Designing a minibinder against a DUF1902 protein

The target was a DUF1902 domain-containing protein from Pseudomonadota, or possibly one domain of it. Its site consisted of a long strand available for backbone pairing, a neighboring helix and the loop between them.

Target sequence: MNPVIVVKAAFDAEAGVWIIESSDVHGLRIEAPTLEALVERIPVAIQDLLGTDLSDDALIDTPIEVIAHAGTRVRLSLAA

Starting binder: SNFRLFTIFLRLSIDVEMENLSEKESEKEAEIIRKELAKRYGVSEENVTPEPVRAGSGGKTSWKVTVVTVRKYYVKNN

Folding the sequences together gives this model.
């Protein structure tokens, strides 16, 4: 049974970037200006950290659950 | 094949503080939030679900917004 890799991400408001808060994969460190960019970098970084274990099947799906959290402010316009 | 497949299941939760608070919620407020947060976080509006969150006592409201996406990435083997 292959467990799902869990990665937790958060927006660091002081730095203005998304960061990895925690990860099942040790050493995973990514900073990105958008969540989309962070998510795009996760598979490559995980493969770089773990890539020596895939001897004969490049099509085996590696599921990753990304749990992300942010707080933000939205300005509402009063139309009337 | 020289590629490894990753399936990313994204669950994004956003706590929204409202500036210029409205006395009541409306579909217009939800739509403004949906459009703004989709733009802000780079996701499709259809994957964004805003829900008003009632404060315990009183009429003050904030929003909780959930984004759920699934995307496949193919990465070249080293």
């Amino acid at each position: 049974m292959n467990p799902v890799i869990v990665v937790k991400a958060a927006f660091d408001a002081e730095a203005g970037v998304w960061i990895i808060e925690s990860s099942d994969v040790h050493g995973l460190r990514i900073e990105a200006p958008t969540l989309e960019a962070l998510v795009e970098r996760i598979p490559v970084a995980i493969q770089d950290l773990l890539g020596t274990d895939l001897s004969d099947d490049a099509l085996i799906d590696t599921p990753i659950e990304v749990i992300a959290h942010a707080g933000t402010r939205v300005r509402l316009s009063l139309a009337a | 094949s020289n590629f490894r497949l990753f399936t990313i299941f994204l669950r994004l939760s956003i706590d929204v503080e409202m500036e210029n608070l409205s006395e009541k919620e409306s579909e217009k407020e939800a739509e403004i939030i949906r459009k703004e947060l989709a733009k802000r976080y780079g996701v499709s509006e259809e994957n964004v679900t805003p829900e008003p969150v009632r404060a315990g006592s009183g009429g003050k409201t904030s929003w909780k917004v959930t984004v759920v996406t699934v995307r496949k990435y193919y990465v070249k083997n080293n």

The binder's first strand paired with target T62 through L76, while binder F6, I8, L10, Y73 and V75 rested against the target helix. All complexes were modelled, so both structures and outcomes were predictions rather than measurements. Each mutant was made from, and compared with, the current lead, initially the starting binder.

1. T7H/V16Q replaced a threonine hydrogen-bonded to target D61 and a valine touching target V74. Computed binding went down sharply. No reliable pose emerged, so the loss of either contact was only a possible explanation.

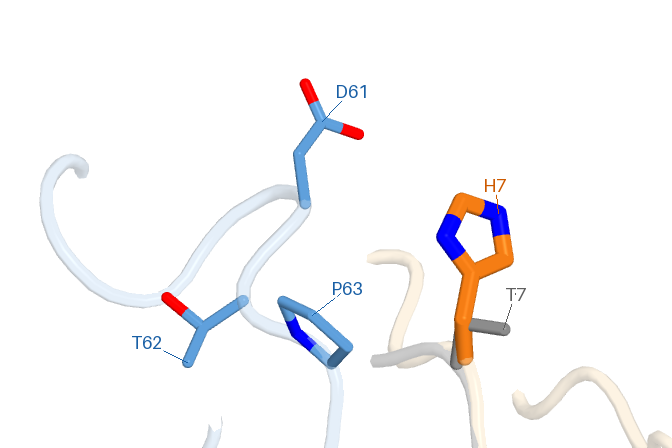
T7H near target D61, T62 and P63, with the old side chain gray, the new one orange and target residues blue. The close-ups each come from a single predicted structure, whose polar contacts are dashed; the discussion ignores those that don't recur across predictions.

2. L5P/D15A changed a leucine lying against target D61 and an aspartate whose backbone paired with target A70 and T72. The modelled interaction got stronger, and this mutant became the current lead. Both positions kept their backbone pairing, P5 touched target A58, and binder R4 gained hydrogen bonds to target Q47 and S55 and a salt bridge to D56. Proline may have helped orient R4, although its effect was not separated from that of D15A.

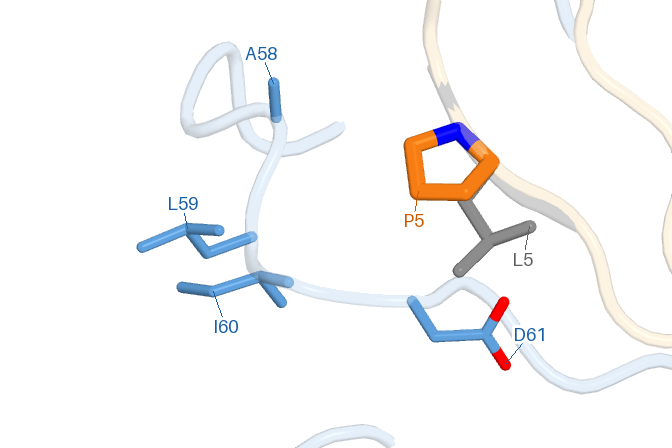
L5P beside target A58, L59, I60 and D61.

3. M18E/Y41F altered a methionine contacting target V74 and L76 and a tyrosine contacting target W18. The pair was computed to be unfavorable. F41 reached target F11, W18, A70 and T72, but E18 retained only L76. Placing a charge beside that hydrophobic residue may have outweighed the added aromatic packing.

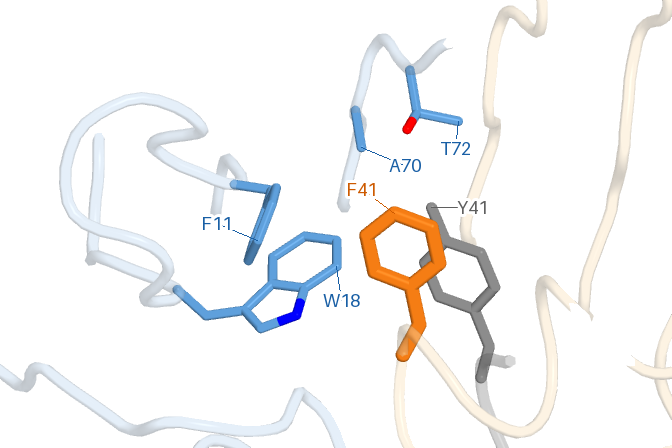
Y41F among target F11, W18, A70 and T72.

4. R40S/Y73R replaced an arginine hydrogen-bonded to target T72 and R73 and a tyrosine covering target V39, E40 and P43. The modelled interaction got much weaker. The pose shifted, S40 made little contact, and the new arginine formed a salt bridge with target E40. That bridge apparently could not offset the lost packing and hydrogen bonds.

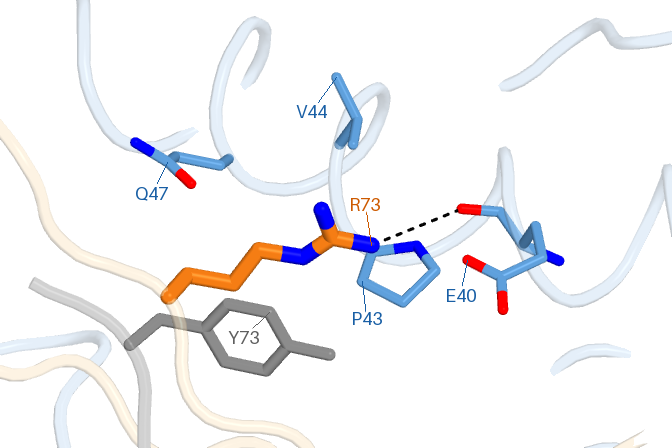
Y73R near target E40, P43, V44 and Q47, with the old binder overlaid on the new pose.

5. E29I/I33G changed two binder helix residues, of which E29 touched target L76 and I33 had no consistent target contact. Computed binding went down steeply, even though I29 contacted both target L76 and L78. Glycine favors helices poorly and leaves a gap where isoleucine stood, so the binder's own fold may have suffered.

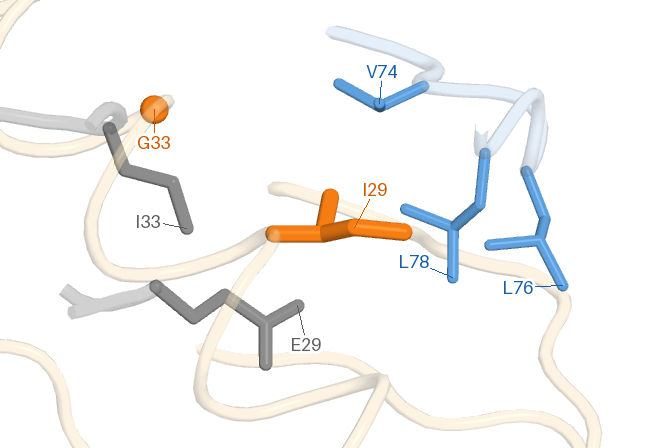
E29I/I33G with target V74, L76 and L78.

6. V75Q/K76L replaced a valine nestled against target P43, V44 and Q47 and a lysine whose backbone bonded to that glutamine. This was computed to be highly unfavorable. The binder could not be placed with confidence; perhaps the longer, polar Q75 fitted the largely nonpolar patch poorly.

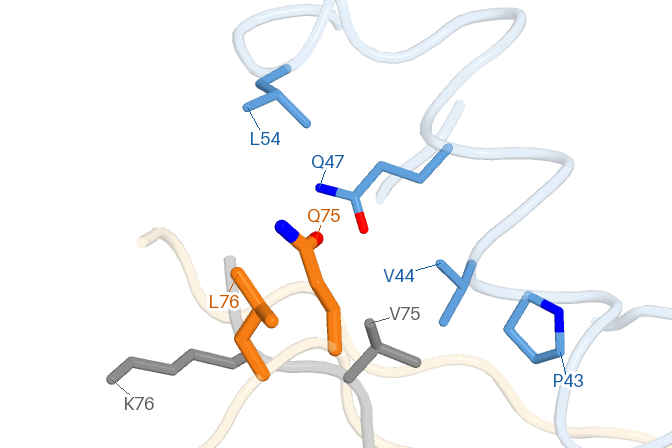
V75Q/K76L beside target P43, V44, Q47 and L54.

7. I14N/R40W changed an isoleucine resting on target T72 and the arginine bonded to target T72 and R73. The modelled interaction got far weaker. Both new side chains only grazed the target, and binder A15 lost its backbone bonds to target A70 and T72, suggesting that the strand pairing had loosened there.

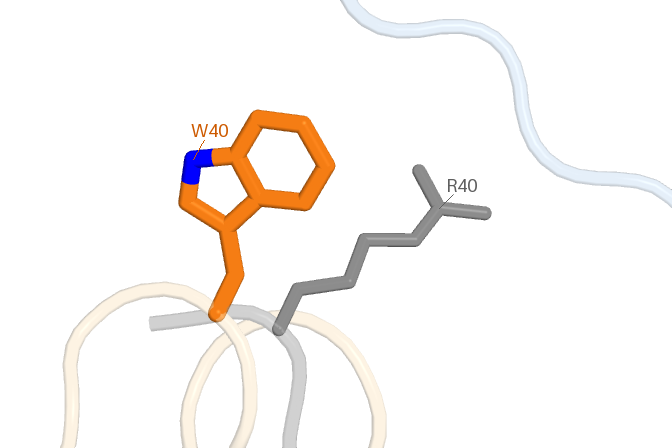
R40W, with the old binder overlaid on the new pose and no target residue near enough to draw.

8. L10V/R11S shortened a leucine touching target L35 and V66 and an arginine paired through its backbone with target V66 and A68. Computed binding went down. S11 preserved the pairing, while V10 touched target V39 and V66 but no longer L35. The shorter reach may have mattered, as may serine's weaker preference for strands.

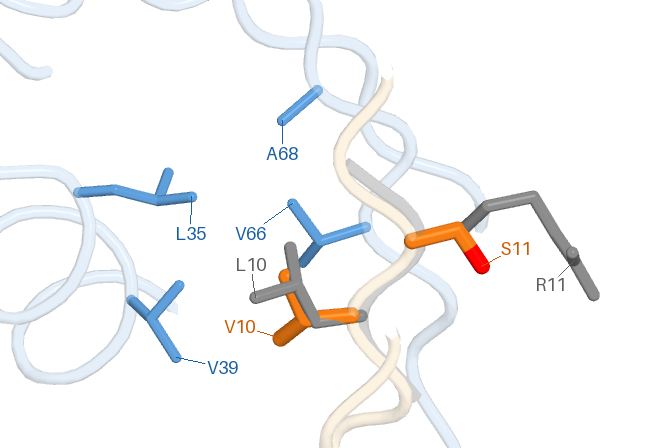
L10V/R11S with target L35, V39, V66 and A68.

9. R4L/P5V replaced the arginine contacting target Q47, L54, S55 and D56 and the proline touching target A58. Computed binding stayed about level, and the current lead was kept. L4 lay against target Q47 and V5 against target D61. Either the arginine's polar bonds contributed little or the new packing compensated.

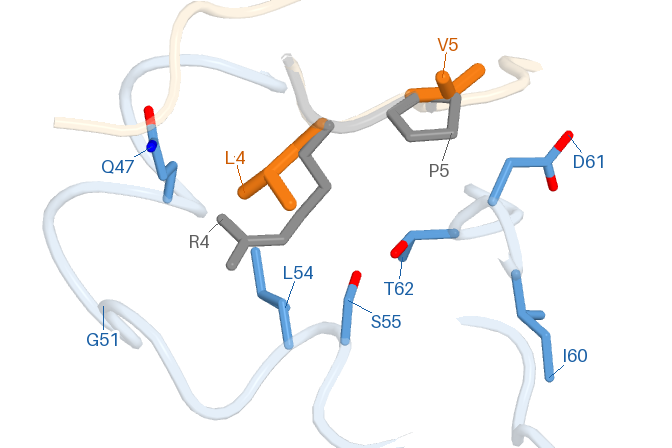
R4L/P5V near target Q47, L54, S55, D61 and T62.

10. P5L/V68T restored leucine in place of the proline touching target A58 and changed a third-strand valine with no regular target contact. The combination was computed to be unfavorable. L5 contacted target L59 and D61 and added backbone pairing with I60, while binder R4 traded its bonds to target Q47, S55 and D56 for one to T62. That trade, or a polar threonine disturbing the binder's fold, could have been responsible.

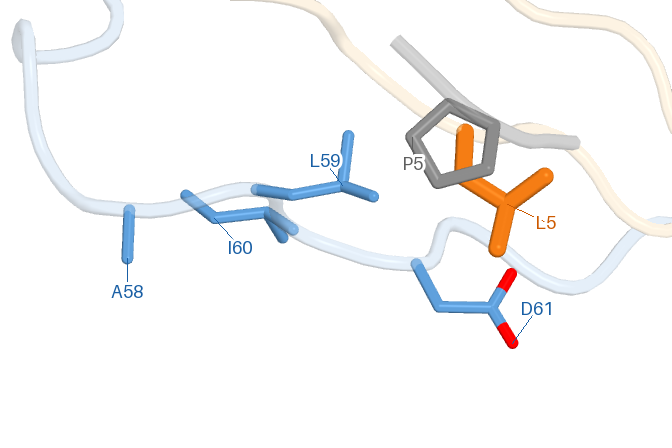
P5L beside target A58, L59, I60 and D61.

11. R4M/R11F removed two arginines, one contacting target Q47, L54, S55 and D56, the other backbone-paired with target V66 and A68. The modelled interaction got much weaker, and no dependable pose remained to explain why. Since mutant 9 had tolerated losing R4, R11F was the likelier cause.

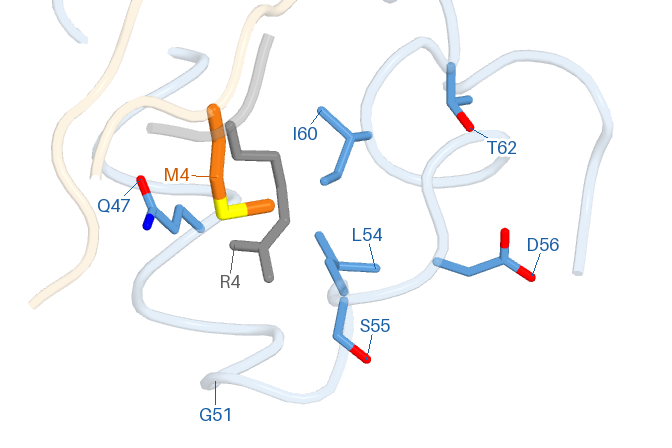
R4M near target Q47, L54, S55 and D56.

12. P5L/I14V changed the residues touching target A58 and T72, respectively. The modelled interaction was essentially unchanged, and the current lead stayed. Binder L5 and R4 rearranged as in mutant 10, and V14 touched target A70 and V74. This cast suspicion on V68T in that earlier mutant, unless the strand-favoring V14 offset a cost of P5L here.

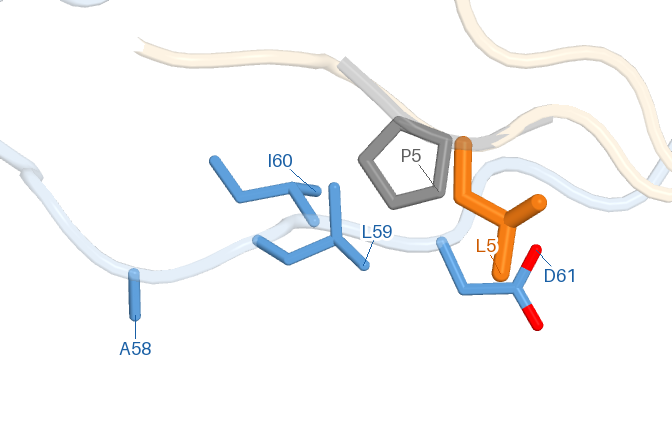
P5L alongside target loop residues A58 through D61.

13. Y41F/V65F replaced the tyrosine on target W18 and a third-strand valine lacking steady target contact. Computed binding went up, making this mutant the current lead. F41 now lay against target L35 and E36, binder I8 regained contact with target P43, and F65 made no lasting target contact. Losing the hydroxyl may have suited the ring to L35, while F65 may have adjusted the binder's internal packing. Y41F had also appeared in the unfavorable mutant 3, so it could not be credited alone.

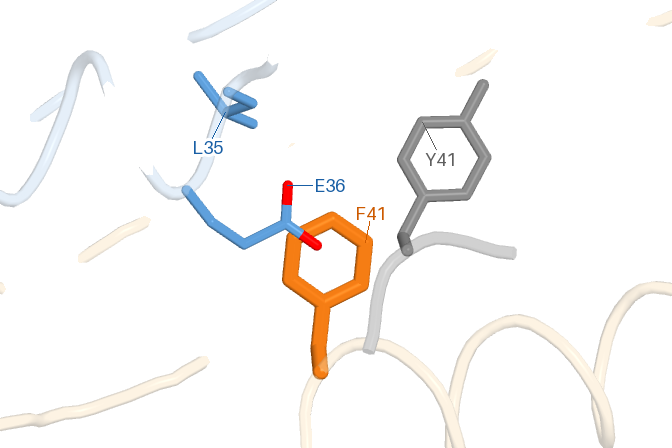
Y41F near target L35 and E36, with the old binder overlaid on the new pose.

14. I14M/Y73R changed an isoleucine now only brushing target A70 and T72 and the tyrosine over target V39, E40 and P43. The pair was computed to be strongly unfavorable. M14 touched target A68 and A70, and the arginine again bridged to target E40. Together with mutant 4, this suggested that aromatic packing served this patch better than a charge pair.

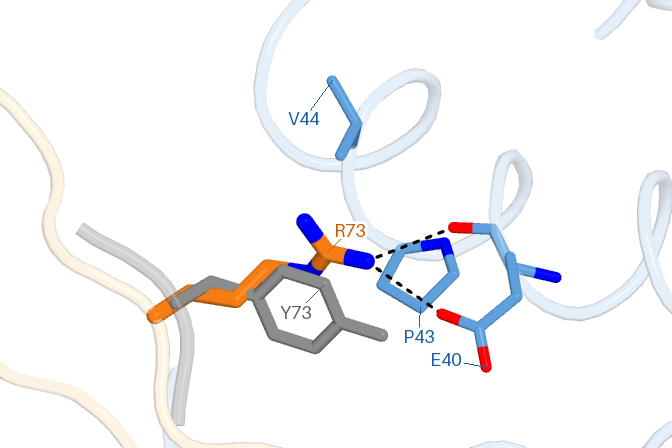
Y73R near target E40, P43 and V44, with the old binder overlaid on the new pose.

15. R40S/V67F replaced an arginine now in marginal contact with target E36 and a valine with no consistent target partner. The modelled interaction got weaker. S40 only grazed target A79, F67 found no steady partner, and binder F41 lost its packing against target L35 and E36. The cost may therefore have been indirect, through the placement of the binder helix.

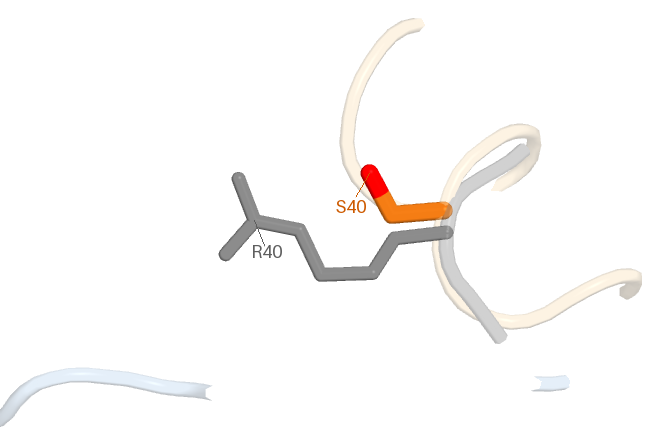
R40S, with the old binder overlaid on the new pose and no target residue within drawing range.

16. E29I/I33G was tried on the new lead, where E29 touched target V74 and I33 just brushed it. Computed binding again went down sharply. I29 reached target L76 and L78, while G33 scarcely met L76. The repeated result was consistent with glycine destabilizing the binder helix, although neither change was tested alone.

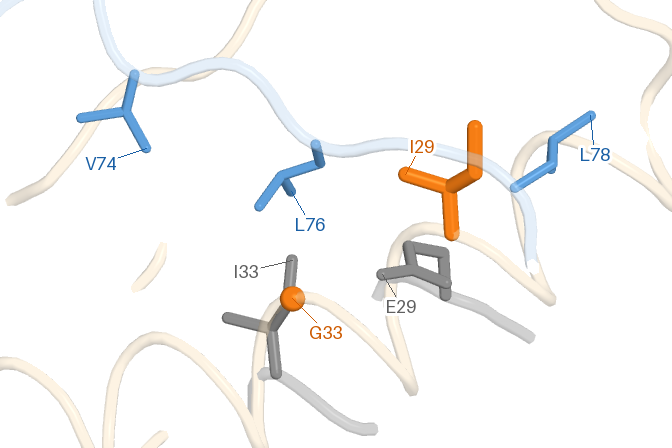
E29I/I33G beside target V74, L76 and L78.

The best design overall was mutant 13, which carried L5P/D15A/Y41F/V65F. Its predicted binding exceeded that of the starting binder, and its interface was modelled with confidence.

Final binder: SNFRPFTIFLRLSIAVEMENLSEKESEKEAEIIRKELAKRFGVSEENVTPEPVRAGSGGKTSWKFTVVTVRKYYVKNN

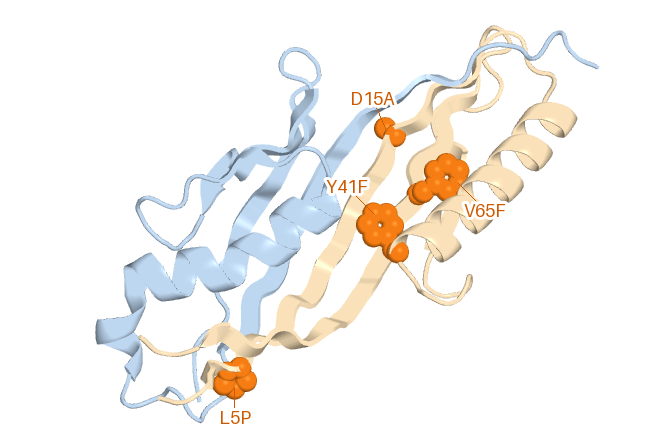
The final complex, with the target pale blue, the binder pale orange and side chains that differ from the start as orange spheres.

For this target, the predictions favored a long binder strand paired with target T62 through V74. Hydrophobic side chains at binder positions 6, 8, 10 and 12 covered target L35, V39, P43, I64 and V66, with leucine apparently preferable to valine at 10. They also favored keeping an aromatic ring at binder 73 and a compact nonpolar residue at 75 against the target helix, along with binder T7 near target D61 and binder V16 on target V74. In the binder, P5 with A15 and F41 with F65 were favorable as pairs, while positions 4, 5 and 14 tolerated some aliphatic replacements.

The predictions argued against putting polar or charged residues at binder packing positions 14, 16, 18, 73 and 75, glycine in the helix at 33 or phenylalanine at 11, and against replacing binder R40. Because every change came with a partner, each single-position preference remained an inference.